Shaping a helical minibinder against an Hpt domain

A histidine, the kind of residue on which Hpt domains relay a phosphoryl group, lies beside a mostly helical site on our target, an Hpt domain-containing protein from Pseudomonadota. The binder is a 94-residue minibinder. Every structure here, and every verdict on whether a swap strengthens, weakens or preserves binding, is computed rather than measured.

Target sequence: MSSQHISQAQFEELRDLLEDDFIDLINTYMSDSEQRLEEMQVAFDNDDNRMGFEASHSLKGASSNLGATHLTEMCYQLQEICRGGQIHKHQQLIHEIKAESQAVNNDIKQLINSQ

Starting binder: SEPSRLYRLAHESYQKLAAAQPEIVVRRDGFLARLDEIRAAGGGDPEEVERRLKKETRDFIRDGLKLFAEARDIIMEIGLTPRRQVKIDKARRQ

Computed backbone of the complex, before any changes:
């Protein structure tokens, strides 16, 4: 089966829509997502719920636009945890978000190479 | 309490960032108006209307991503929603 971590239909919609600019969008997403994950880790290390909220909110939006539904849901969970001031209790969720983001990136690479 | 105060500050920061980029709202309104004009003018050829809607959407997203790095997710949402709605409307008519 094709993508387990990203909607192939939404991914192909973006490829068709953006044509020559599609690869730039994907490269930007991968770079931005890595930055947000680092900010989540730093936010956890420092008990900084504002930074954690902003990083999770940003990755939630970006991943939703690509059709990465599970990653989006996990980012929403962390966003609400940070809204409640509880990031210090949730290192495991941040670890899981990192893993899901890597899986999304692997699916993206497979979809690009399947042409 | 302190967690509640930090929470409110984070929310206010997002609102202030969105307010500091009012050009996105102007571009959104112009984009939506352009789509409405294309739909209103295009009663003769559905394929030509679809082509123009696609081009306008692509241009809005491409230009917006370059101009508004901190608001990429907002730009994508603005640009994609009308196109996805057209697909829904077509499916309902069939």
């Amino acid at each position: 089966m094709s993508s387990q971590h990203i909607s192939q239909a939404q991914f192909e919609e973006l490829r068709d829509l953006l044509e020559d600019d599609f690869i730039d969008l994907i490269n930007t997403y991968m770079s931005d997502s890595e930055q947000r994950l680092e900010e989540m880790q730093v936010a956890f290390d420092n008990d900084d719920n504002r930074m954690g909220f902003e990083a999770s909110h940003s990755l939630k939006g970006a991943s939703s636009n690509l059709g990465a539904t599970h990653l989006t849901e996990m980012c929403y969970q962390l966003q609400e945890i940070c809204r409640g001031g509880q990031i210090h209790k949730h290192q495991q969720l941040i670890h899981e978000i990192k893993a899901e983001s890597q899986a999304v990136n692997n699916d993206i690479k497979q979809l690009i190479n399947s042409q | 309490s302190e967690p509640s105060r930090l929470y409110r500050l984070a929310h206010e920061s997002y609102q202030k960032l969105a307010a500091a980029q009012p050009e996105i709202v102007v571009r959104r309104d112009g984009f939506l108006a352009r789509l409405d004009e294309i739909r209103a003018a295009g009663g003769g050829d559905p394929e030509e209307v679809e082509r123009r809607l696609k081009k306008e959407t692509r241009d809005f997203i491409r230009d917006g991503l370059k101009l508004f790095a901190e608001a990429r997710d907002i730009i994508m949402e603005i640009g994609l929603t009308p196109r996805r709605q057209v697909k829904i409307d077509k499916a309902r008519r069939q």

Each variant is built on the best design so far, called the incumbent, and compared with it.

We begin with K54T, D73I and R83L together. Binder Lys54, on helix 2, lies against target Leu17 and forms a salt bridge with Asp16. On binder helix 3, Asp73 touches target Gly61 and makes a backbone hydrogen bond to Asn65, while binder Arg83 grazes target Glu13. Put simply, the trio is predicted to make the binder stick far less tightly. No reliable pose emerges, so the contacts cannot tell us which swap is responsible.

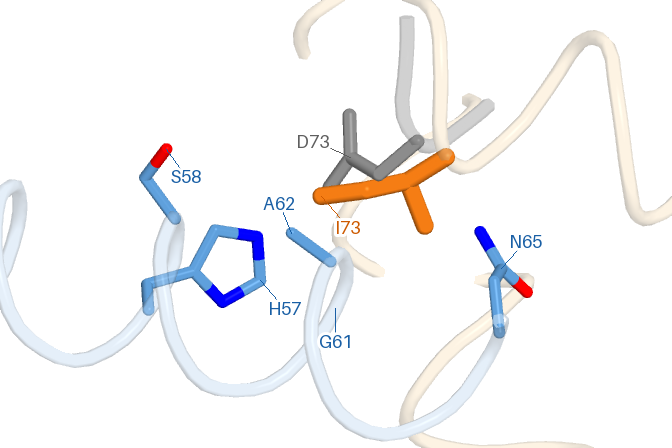
D73I near target Gly61 and Asn65, with the old side chain gray, the new one orange and target residues blue. These views use one predicted model apiece and draw its polar contacts as dashes; a bond that most other predictions lack is treated as absent in the text.

R72L changes a helix 3 arginine that rests on target Thr28 and pairs with Asp32. The variant gives a large predicted affinity gain and becomes the incumbent. Leu72 nestles among target Thr28, Tyr29, Asp32 and Ala62, and the pose shifts, bringing binder helix 1 onto target Val42, Asp48 and Met51. Filling this partly nonpolar hollow is apparently worth more than the salt bridge.

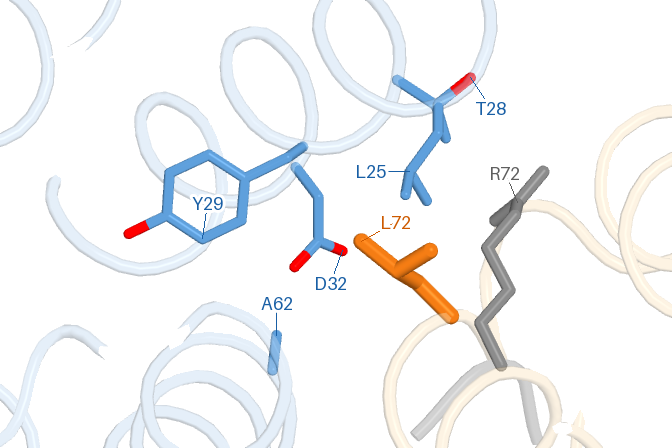
R72L among target Thr28, Tyr29, Asp32 and Ala62.

Next come A10Y, R58Y and D73E. Binder Ala10 touches target Met51, Arg58 meets target Leu18 and Asp21 and pairs with Glu19, and Asp73 covers target Gly61 and Ala62. Predicted affinity, with the incumbent as reference, decreases sharply. The binder cannot be placed with confidence; crowding is plausible, but no single swap can be blamed.

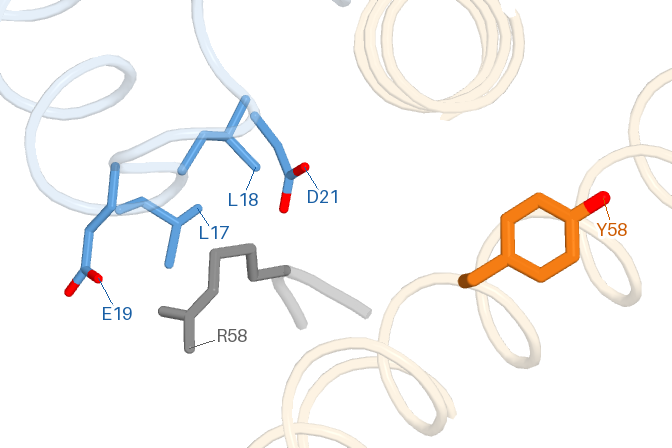
R58Y, laid onto the earlier design's pose, near target Leu18, Glu19 and Asp21.

L65I alters a helix 2 leucine lying on target Leu25 and Thr28. This variant is likely to bind about as well as the incumbent, which stays. Ile65 keeps both partners, as a similar hydrophobic side chain might, although the pose shifts and helix 1 loses contacts.

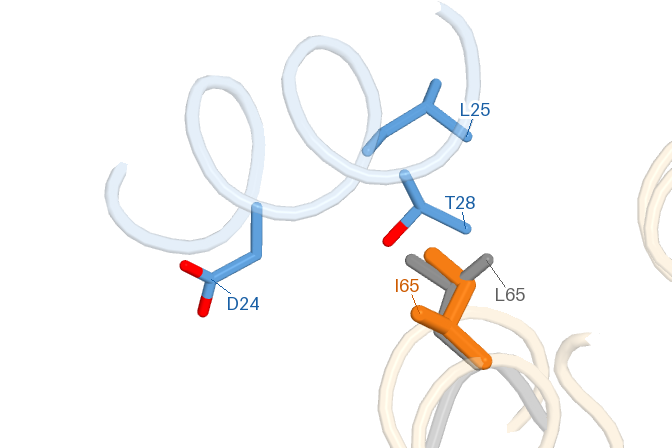
L65I beside target Asp24, Leu25 and Thr28.

M76W enlarges a helix 3 residue that sits against target Leu25 and Asn65. It probably impairs binding severely and is dropped. Trp76 also reaches target Leu14, Tyr29, Ala62 and Leu66, but binder helix 1 loses its hold on target Val42, Asp48 and Met51. The rigid ring may keep the rest of the binder from seating, so richer local contact need not mean a better interface.

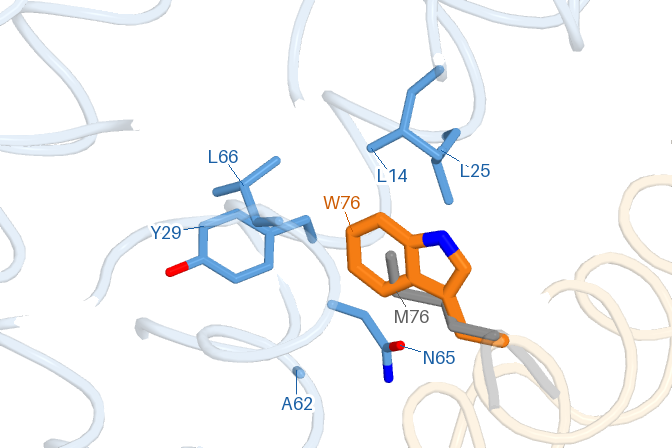
M76W among target Leu14, Leu25, Tyr29 and Asn65.

R83W replaces an arginine further along helix 3, now touching target Leu17. Put simply, the binder is expected to stick more tightly, and the swap is kept. Trp83 has the same partner, and its broad ring likely covers that leucine better than a flexible, charged chain does.

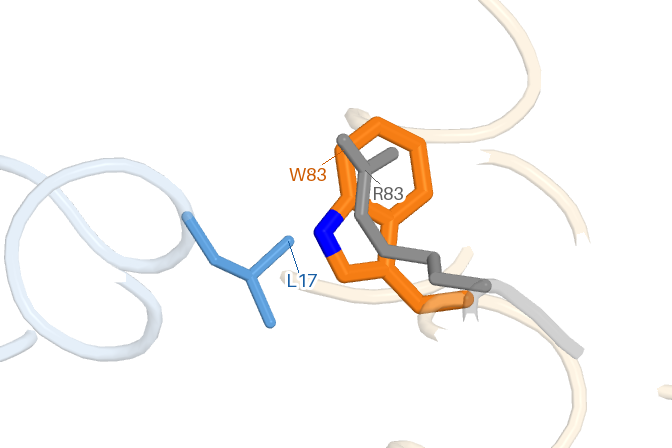
R83W against target Leu17.

Y14Q, V25D and A69P arrive together. On binder helix 1, Tyr14 leans on target Glu54 and Val25 has no lasting contact; in a binder loop, Ala69 brushes target Thr28 and Asp32. The result is a predicted affinity gain, and all three are carried forward. Gln14 keeps target Glu54 and hydrogen bonds to Glu39 and the Met51 backbone, while binder Asp25 and Pro69 add no contacts. The new bonds are an attractive explanation, but proline could also stiffen the loop, and the effects are not separated.

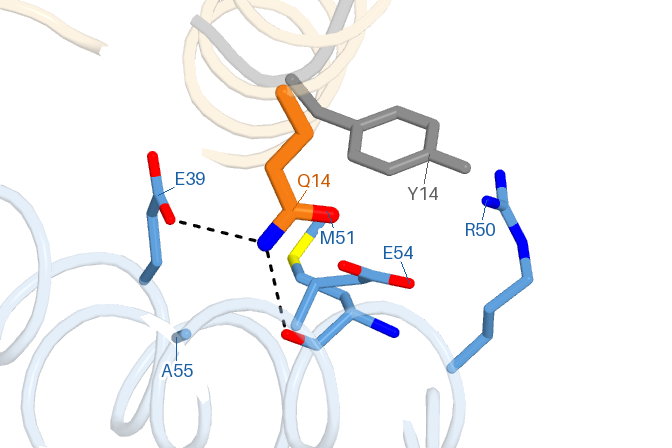
Y14Q near target Glu39, Met51 and Glu54.

L65I is tried on this new incumbent, where binder Leu65 touches only target Leu25. Computed affinity is maintained, and leucine stays. Ile65 adds a contact with target Asp24, seemingly of little value.

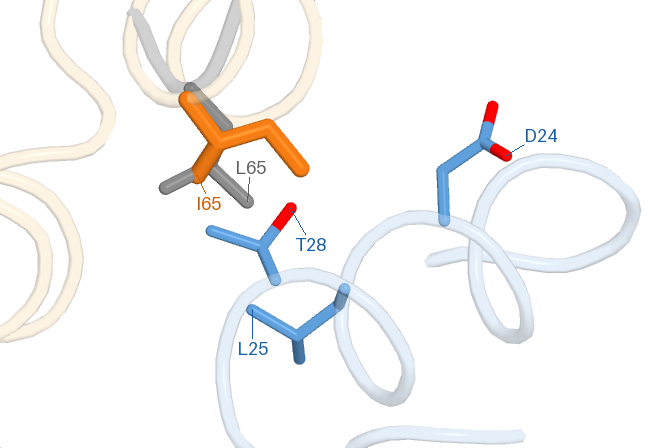
L65I with target Asp24, Leu25 and Thr28.

R84H replaces a helix 3 arginine that pairs with target Glu13 and hydrogen bonds to the side chain and backbone of Asn65. The variant is likely to bind about as avidly as the incumbent and is not adopted. His84 makes no persistent contact. Perhaps the lost polar bonds only just repay the cost of displacing water.

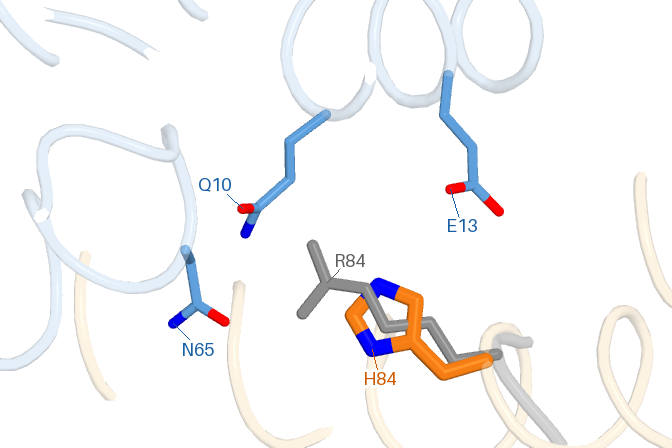
R84H near target Gln10, Glu13 and Asn65.

Now consider Y7R, L65I and L72I. Binder Tyr7 lies across target Val42, Asn46 and Met51 and hydrogen bonds to Asp48; Leu65 meets target Leu25, and Leu72 fills the hollow by target Tyr29. The set probably makes no difference to binding, so the incumbent stands. Arg7 keeps target Val42 and bonds to Asn46, Ile65 adds target Thr28, and Ile72 trades target Ala62 for Leu25. The hollow still holds an aliphatic side chain, which may be what matters.

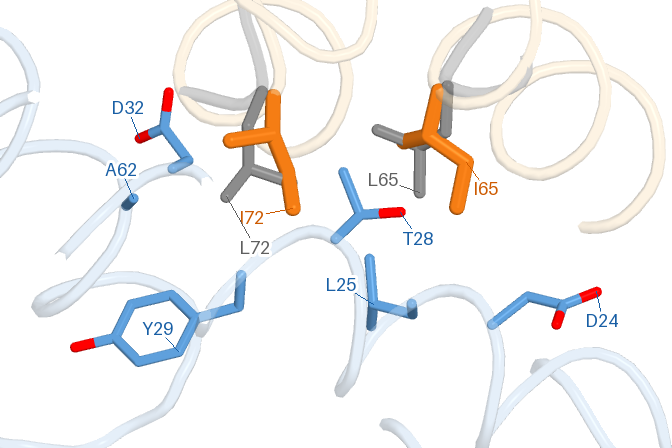
L72I and L65I against target Leu25, Thr28, Tyr29 and Asp32.

L65A trims the binder leucine resting on target Leu25. Put simply, the binder is predicted to stick just as before, and the swap is not kept. Ala65 scarcely reaches the target, but binder Ile61 now meets Leu25 and may compensate.

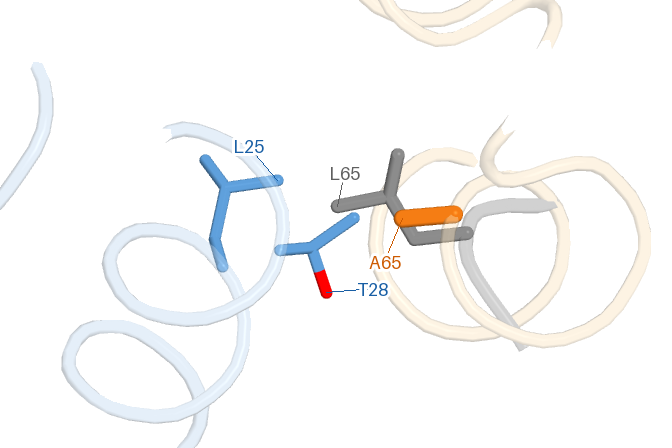
L65A beside target Leu25 and Thr28.

Q14Y, R62K and E77L change three polar residues. Binder Gln14 bonds to target Glu39 and the Met51 backbone, Arg62 pairs with target Asp21, and Glu77 bonds to target Asn65. The variant shows a predicted affinity loss and is set aside. Tyr14 still bonds to target Glu39 but exchanges Met51 for the Ala55 backbone, Lys62 lacks the salt bridge, and Leu77 only skims target Asn65. This fits a preference for glutamine at binder position 14, though any of the three swaps could contribute.

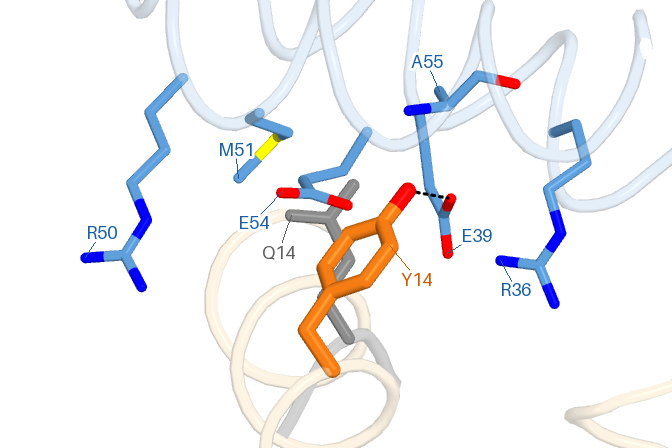
Q14Y near target Glu39, Met51, Glu54 and Ala55.

R58P puts proline in helix 2, where arginine touches target Leu18 and pairs with Glu19. Modelled affinity holds level, leaving the incumbent in place. Pro58 lies against target Leu17 and Leu18, while neighboring binder residues lose contact with them. Proline usually strains a helix, and the contacts do not clearly explain this tolerance.

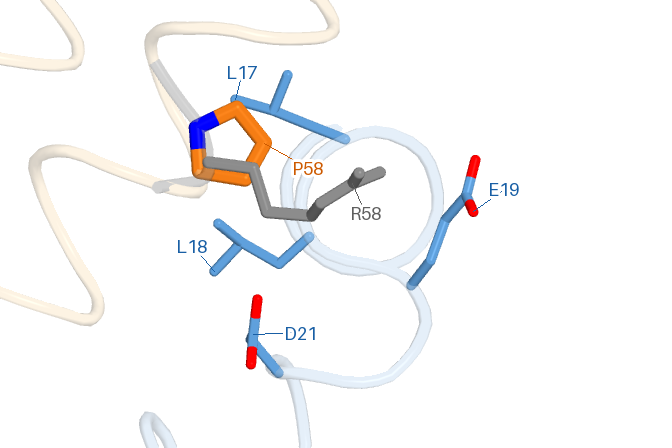
R58P near target Leu17, Leu18 and Glu19.

D73Y replaces the binder aspartate lying over target Ser58, Gly61 and Ala62. This variant is likely to bind about as well as the incumbent, so aspartate remains. Tyr73 keeps those partners and reaches target His57, the histidine beside the site, while binder Glu77 loses its bond to target Asn65. There seems to be room for a ring here, but little reward.

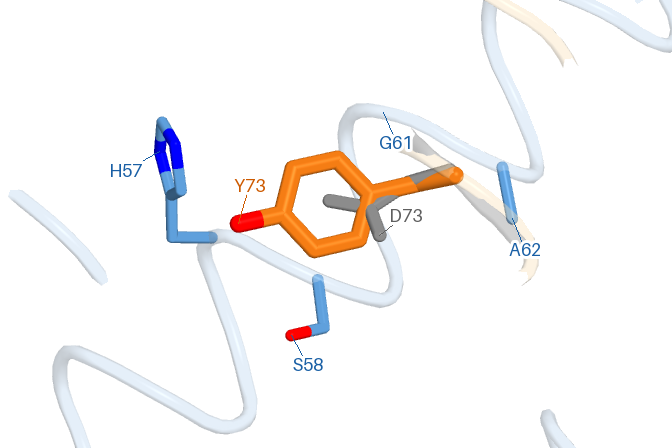
D73Y over target His57, Ser58, Gly61 and Ala62.

E77K reverses the charge of the helix 3 glutamate that bonds to target Asn65. It probably leaves binding unchanged and is not carried forward. Lys77 hardly touches Asn65, and binder Arg84 also loses a bond to it, suggesting again that these polar links are dispensable.

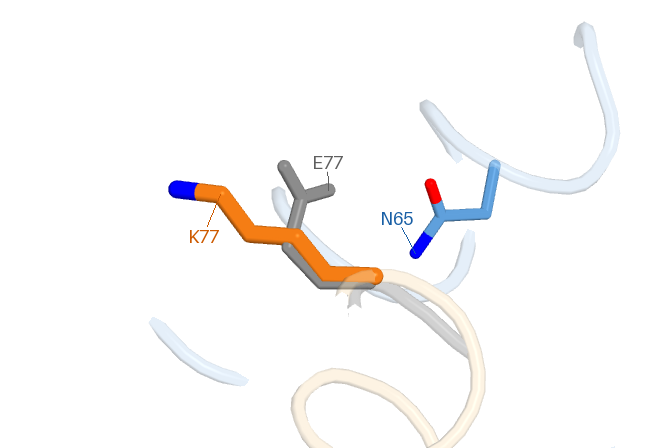
E77K beside target Asn65.

L72K puts a positive charge where the binder's leucine meets target Thr28, Tyr29, Asp32 and Ala62. Put simply, the binder is expected to stick far less tightly, and leucine stays. Like the starting arginine, Lys72 pairs with target Asp32 but misses Tyr29 and Ala62, and binder helix 1 loses contacts. Both charged residues thus point to a need for nonpolar packing here.

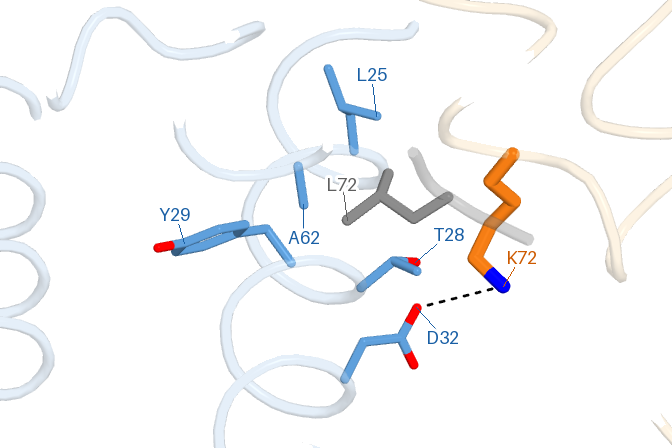
L72K among target Thr28, Tyr29, Asp32 and Ala62.

L65V shortens the binder side chain on target Leu25. The outcome is predicted parity, and the incumbent is retained. Val65 touches target Leu25 and Thr28, consistent with a position that accepts several aliphatic shapes.

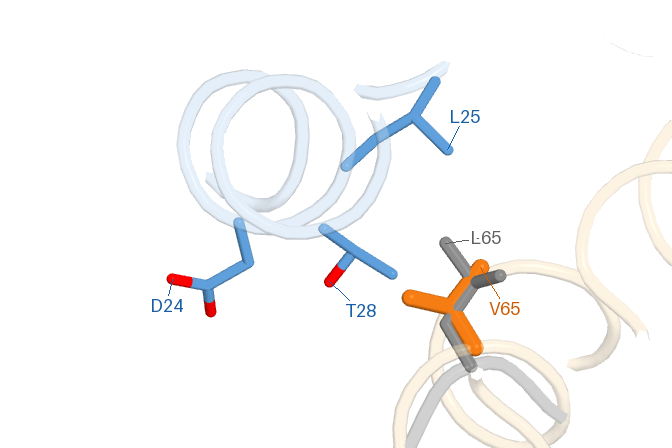
L65V beside target Asp24, Leu25 and Thr28.

The best design overall carries Y14Q, V25D, A69P, R72L and R83W. It has a confidently modelled interface and is predicted to bind far better than the start.

Final binder: SEPSRLYRLAHESQQKLAAAQPEIDVRRDGFLARLDEIRAAGGGDPEEVERRLKKETRDFIRDGLKLFPEALDIIMEIGLTPWRQVKIDKARRQ

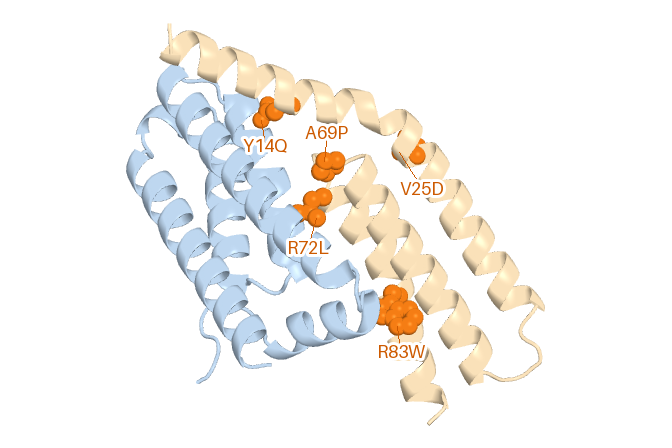
The whole final complex, with the target pale blue, the binder pale orange and side chains that differ from the start as orange spheres.

What does this target want? Above all, the predictions favor a branched, nonpolar side chain at binder position 72, against target Thr28 and Tyr29: leucine, or isoleucine as tested alongside other swaps. On the same helix they favor flexible methionine at 76, beside target Leu25, and tryptophan at 83, over target Leu17. Binder helix 2 covers target Leu17, Leu18 and Leu25, while helix 1 meets the patch around target Glu39 and Met51, where glutamine at binder position 14 looks useful, though only on evidence from combined swaps.

Binder positions 58, 65, 73, 77 and 84 accept the single swaps tried, even when a salt bridge or hydrogen bond disappears. The predictions warn most clearly against a bulky ring at 76 and against arginine or lysine at 72, however inviting target Asp32 looks as a partner.